Target, large ribosomal subunit protein bL9 from Gammaproteobacteria: MKVILLEKIKRLGDLGSEVEVKSGYGRNYLIPNSKAVLATPDNLAFFNEKKAEFEKVATDKSLANQERAKTLDGVVVEITAKVSDEGNLYGSLGVGEIVSALAAKQIEVSKQELQLDLGPIRSAGEHEVKVLLNNGEVEAKIIVKVTGE

Starting minibinder: SSERREELFEIAKELYEEMLKEGKIREISKEEFEVMFKSTYLIAQINSGGGNPNPEDFKRSFKRSLRDLRQ

All structures and binding effects below were predicted by computation, and none was measured.

## Variant 1

Modelling suggested that K38R + R64N left target recognition about the same, so the starting design remained the parent sequence. Binder Arg38, in helix 2, gained a salt bridge to target Asp60, while Asn64, in helix 3, lost arginine's hydrogen bond and packing with target Pro32. These effects may have cancelled.

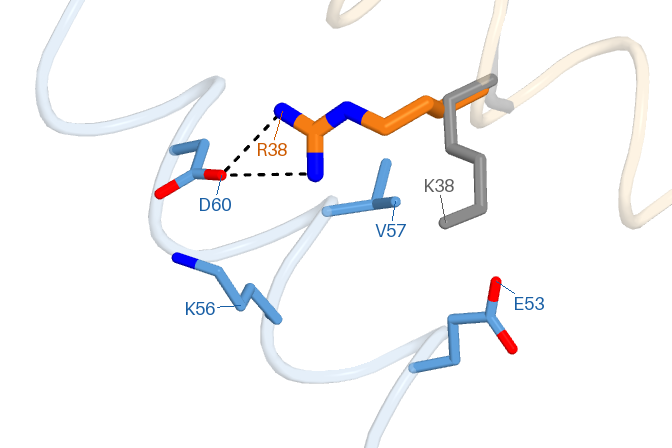
K38R near target Val57 and Asp60, with the old side chain gray, the new one orange and target residues blue. Only one of the repeated predictions is pictured each time, with dashes for its possible hydrogen bonds; some don't hold up in repeat predictions, and the text doesn't count them.

## Variant 2

The predicted interface after R67K + D68G + Q71E was less stable. These C-terminal binder positions had only grazed target residues 110–112, so the contacts explained little. Glycine at 68 may have loosened the end of helix 3.

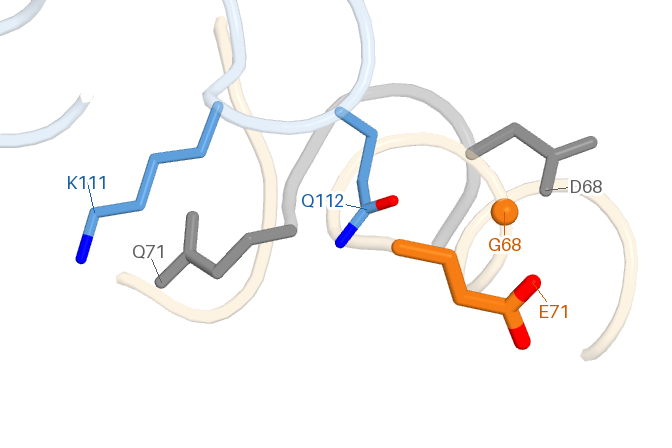
Q71E + D68G near target Lys111 and Gln112.

## Variant 3

With I46V + G50F + Q71Y, the expected result was weaker binding. In helix 2, Val46 kept isoleucine's contacts with target Phe46 and Phe54 but no longer reached Val37 or Asn43, possibly underfilling this largely hydrophobic site. Binder Phe50 found no lasting partner, while Tyr71 hydrogen-bonded to target Glu108.

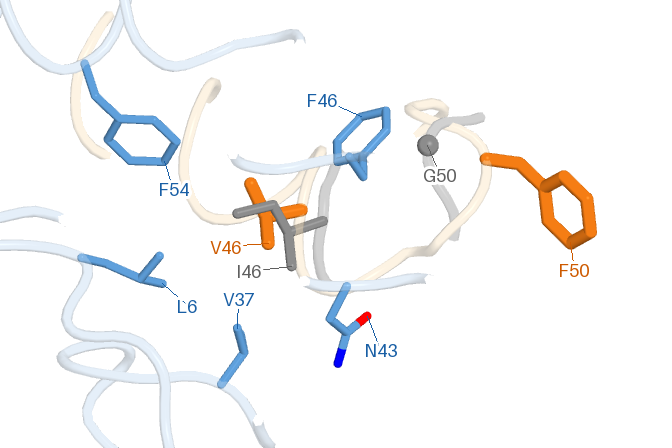
I46V + G50F with target Val37, Asn43, Phe46 and Phe54.

## Variant 4

The model indicated that R26K + L42A + D68E severely hindered recognition. The binder could not be placed reliably. In the parent sequence, loop residue Arg26 had formed a salt bridge with target Glu113, and Leu42 in helix 2 had rested against target Glu53 and Phe54. Disturbing either could have contributed.

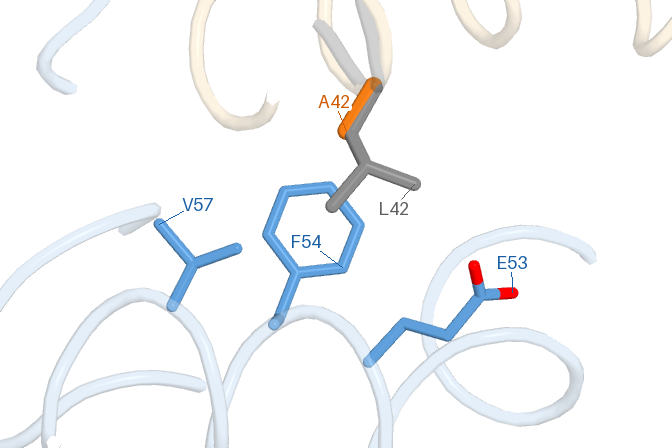
L42A overlaid on the parent's pose, near target Glu53, Phe54 and Val57.

## Variant 5

After S39K + N52D, the modelled interface was more stable, and this variant became the parent sequence. In helix 2, Ser39 had only brushed target Val57, whereas Lys39 packed against it and formed a salt bridge with target Glu7. Binder loop position 52 made no persistent contact before or after, so lysine's reach and charge were the likelier explanation.

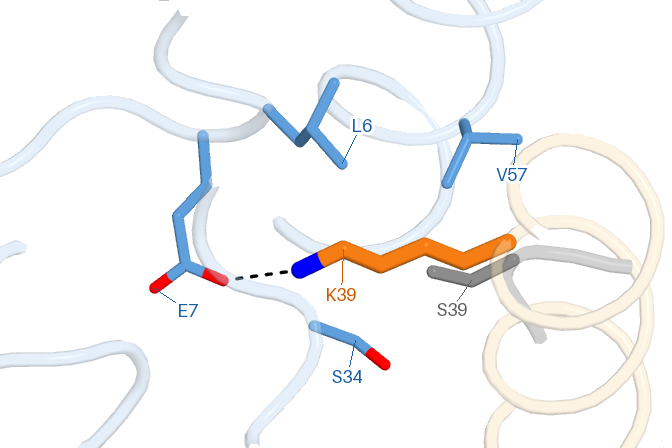
S39K near target Glu7, Ser34 and Val57.

## Variant 6

Introducing K39V + I43S led to a large predicted loss of binding. Binder Val39 contacted target Ser34 and Val57 but could not pair with Glu7. One helical turn away, Ser43 retained target Ser34 but lost isoleucine's packing with Leu6 and Phe54. Both the lost charge pair and the reduced hydrophobic cover may have mattered.

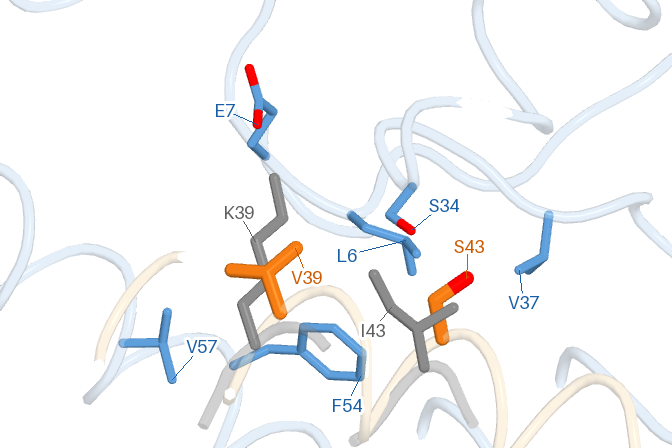
K39V + I43S near target Leu6, Glu7, Ser34 and Phe54.

## Variant 7

Our model suggested that E31V + I46M enhanced recognition, and both changes were carried forward. Binder Met46 kept isoleucine's contacts with target Val37, Asn43, Phe46 and Phe54 and also reached Phe47, perhaps because its longer, flexible chain fitted among the rings. Binder Val31 made slight contact with target Ala64 and may also have contributed.

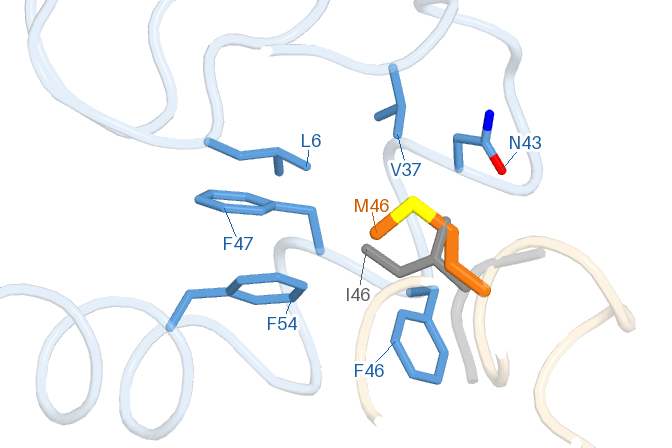
I46M among target Val37, Asn43, Phe46, Phe47 and Phe54.

## Variant 8

The computed interface after I43A + Q45R + L69Q was less stable. Binder Ala43 lost contact with target Leu6, and Arg45, although still against target Phe46, brought a positive charge near Lys50. Binder Gln69 gained packing with target Ser110 and Gln112, but the whole binder shifted, making individual effects hard to separate.

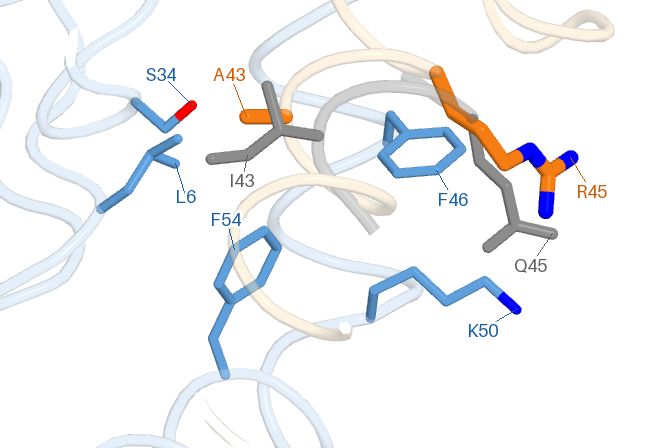
I43A + Q45R near target Leu6, Ser34, Phe46 and Lys50.

## Variant 9

With M19R + E27P + V35I, the predicted result was improved binding, giving a new parent sequence. Binder Pro27 settled against target Glu108, possibly stiffening its loop while removing an unfavorable negative charge. In helix 2, Ile35 contacted target Asp60 and Lys61 as valine had. Binder Arg19 stayed out of the interface, and Arg64 moved its hydrogen bond from target Pro32 to Asn33.

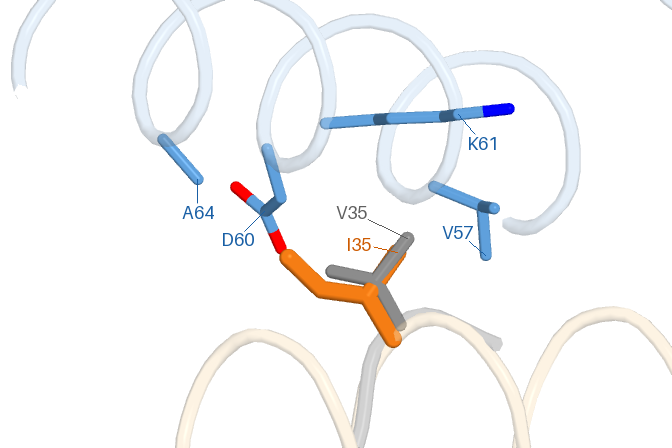
V35I near target Asp60 and Lys61.

## Variant 10

Modelling suggested that E32Y + I35W greatly hindered recognition. Binder Trp35 added packing and a hydrogen bond at target Val57, while Tyr32 only skimmed target Asn65. Elsewhere, binder Arg26 lost contact with target Val109, and binder Gln71 lost its hydrogen bond to target Glu108. The bulky indole may have disturbed how the binder sat.

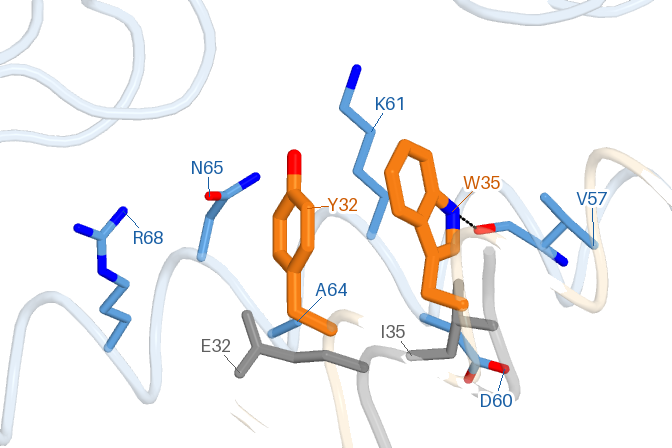
I35W + E32Y near target Val57, Asp60, Lys61 and Asn65.

## Variant 11

The interface after K38G + L42E was predicted to be far less stable. No dependable arrangement of the complex emerged. Binder Glu42 would have put a negative charge where leucine had met target Glu53 and Phe54, and Gly38 may have weakened helix 2.

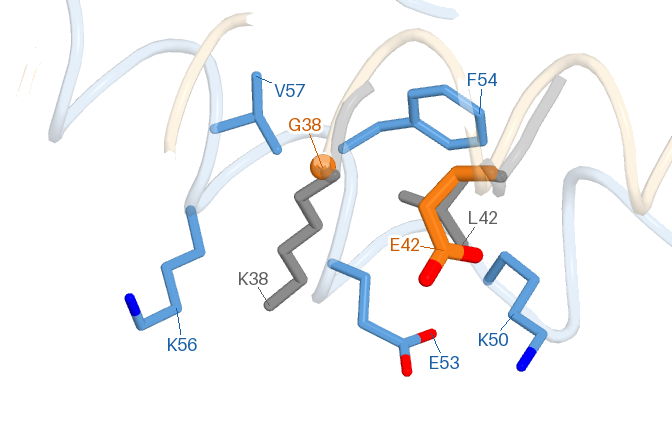
L42E + K38G near target Glu53, Phe54 and Val57.

## Variant 12

Introducing E32W + I35K + R64F gave a large computed loss of binding. The binder's placement was too uncertain to assign new contacts. Binder Lys35 may have been repelled by target Lys61, against which isoleucine had packed, and binder Phe64 could not reproduce arginine's hydrogen bond to target Asn33.

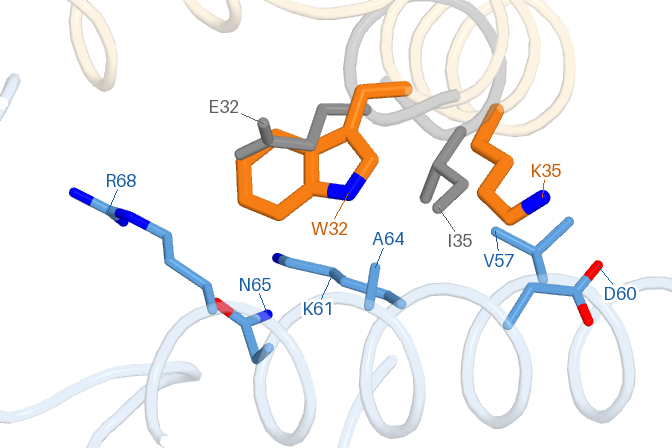
I35K + E32W near target Asp60, Lys61 and Arg68.

## Variant 13

The model indicated that E32Q + K39R had little effect on recognition, and the parent sequence was retained. Binder Arg39 preserved lysine's salt bridge to target Glu7 and its packing with Val57, suggesting that either long, basic residue suited the site. Binder position 32 remained peripheral.

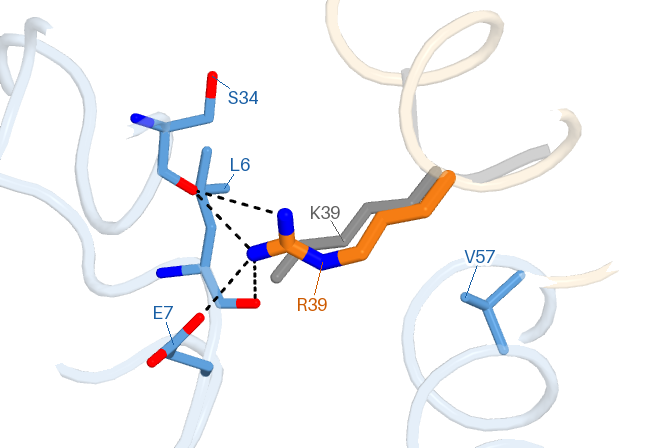
K39R near target Leu6, Glu7, Ser34 and Val57.

## Variant 14

After I43V + S61I + R67E, the modelled interface was more stable, and these changes entered the parent sequence. Local contacts did not explain this well: binder Val43 touched target Leu6 and Ser34 more lightly than isoleucine had, and binder Ile61 only grazed Ser34. Binder Glu67 had no regular partner. However, binder Gln71 gained packing with target Val99 and backbone-mediated hydrogen bonds with Val109 and Lys111, suggesting a better seated C-terminus.

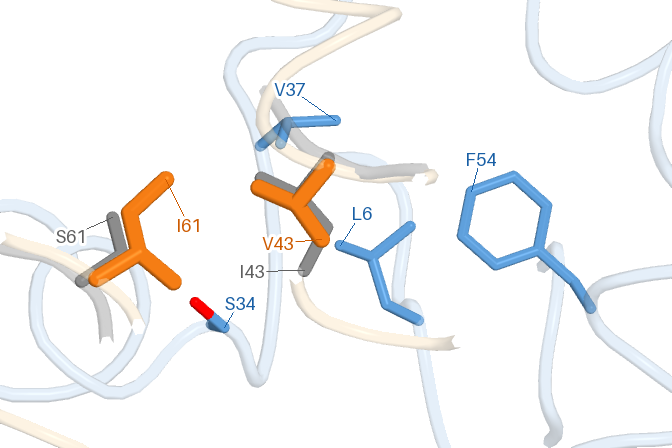
I43V + S61I near target Leu6 and Ser34.

## Variant 15

With I35R + L42F + M46I, the expected result was much weaker binding. The complex could not be modelled with confidence. Binder Arg35 may have been repelled by target Lys61, and binder Phe42 may have crowded the site leucine occupied beside target Lys50, Glu53 and Phe54. Isoleucine at 46 had been tolerated earlier, making it a less likely main cause.

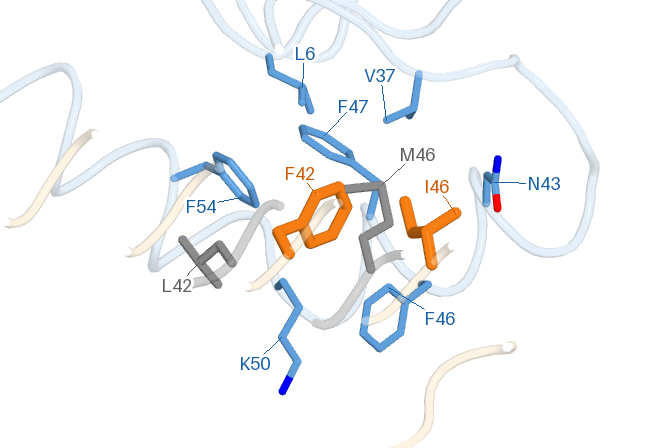
L42F + M46I near target Val37, Phe46, Lys50 and Phe54.

## Variant 16

Our model suggested that E32D + K38R + L42S strongly hindered recognition. Binder Ser42 still touched target Phe54 but lost leucine's packing with Lys50 and Glu53. Binder Asp32 stayed marginal, and Arg38 formed salt bridges with target Glu53 and Asp60. These charge pairs apparently could not replace the leucine's nonpolar bulk.

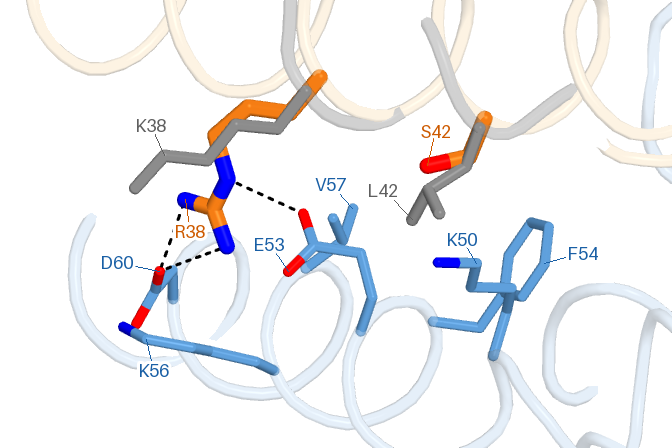
L42S + K38R near target Lys50, Glu53, Phe54 and Asp60.

## Variant 17

The predicted interface after R26N + Q45E was less stable. Binder Asn26, shorter and neutral, kept contact with target Glu108 but lost the Glu113 salt bridge and packing with Arg68 and Val109. The binder's C-terminal backbone also lost hydrogen bonds to target Ser110 and Lys111. Binder Glu45 still lay against target Phe46, making position 26 the likelier cause.

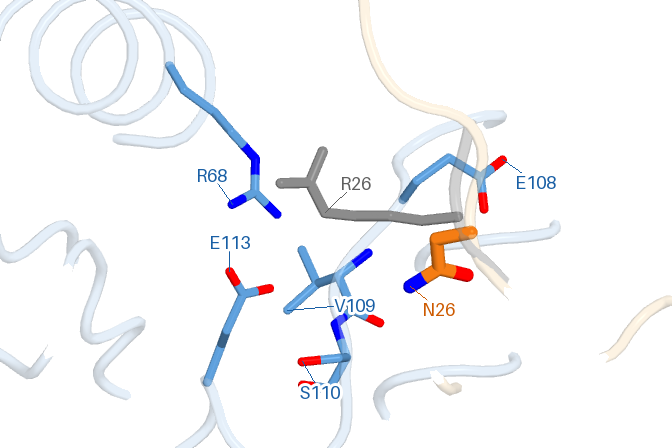
R26N near target Arg68, Glu108, Val109 and Glu113.

## Final design and target preferences

Variant 14 was the best overall and was predicted to bind far better than the starting design. It carried M19R + E27P + E31V + V35I + S39K + I43V + I46M + N52D + S61I + R67E.

Final sequence: SSERREELFEIAKELYEERLKEGKIRPISKVEFEIMFKKTYLVAQMNSGGGDPNPEDFKRIFKRSLEDLRQ

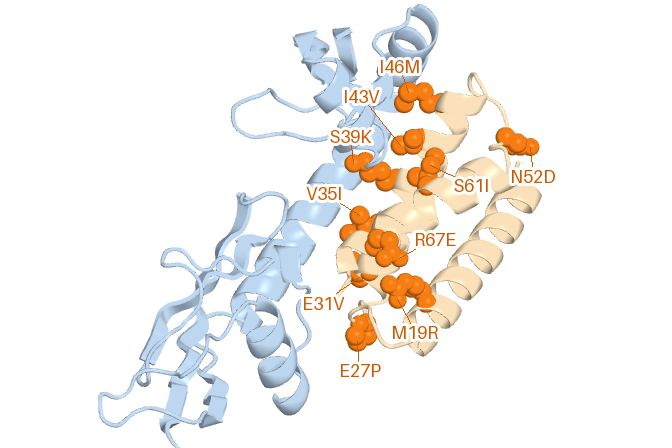
The final complex, with the target pale blue, the binder pale orange and side chains differing from the start as orange spheres.

Because every variant combined several changes, preferences at single positions remained inferences. Along binder helix 2, the predictions favored medium-sized hydrophobic side chains: Ile35 against target Asp60 and Lys61, Leu42 against target Lys50, Glu53 and Phe54, and Met46 against target Val37, Asn43, Phe46 and Phe54. They also favored lysine or arginine at binder position 39 to pair with target Glu7, an aliphatic valine or isoleucine at 43, and neutral Gln45 beside target Phe46.

At the target's 108–113 segment, the models favored binder Arg26 paired with Glu113 and binder Pro27 against Glu108. The binder's C-terminal Asp68, Arg70 and Gln71 completed this patch, largely through backbone hydrogen bonds.

The predictions argued against small, acidic or aromatic replacements for binder Leu42 and against tryptophan or basic residues at 35, all of which accompanied large losses. They also disfavored variants that replaced Arg26, removed the charge at 39, reduced 43 to alanine or serine, placed a charge at 45, or shortened 46 to valine.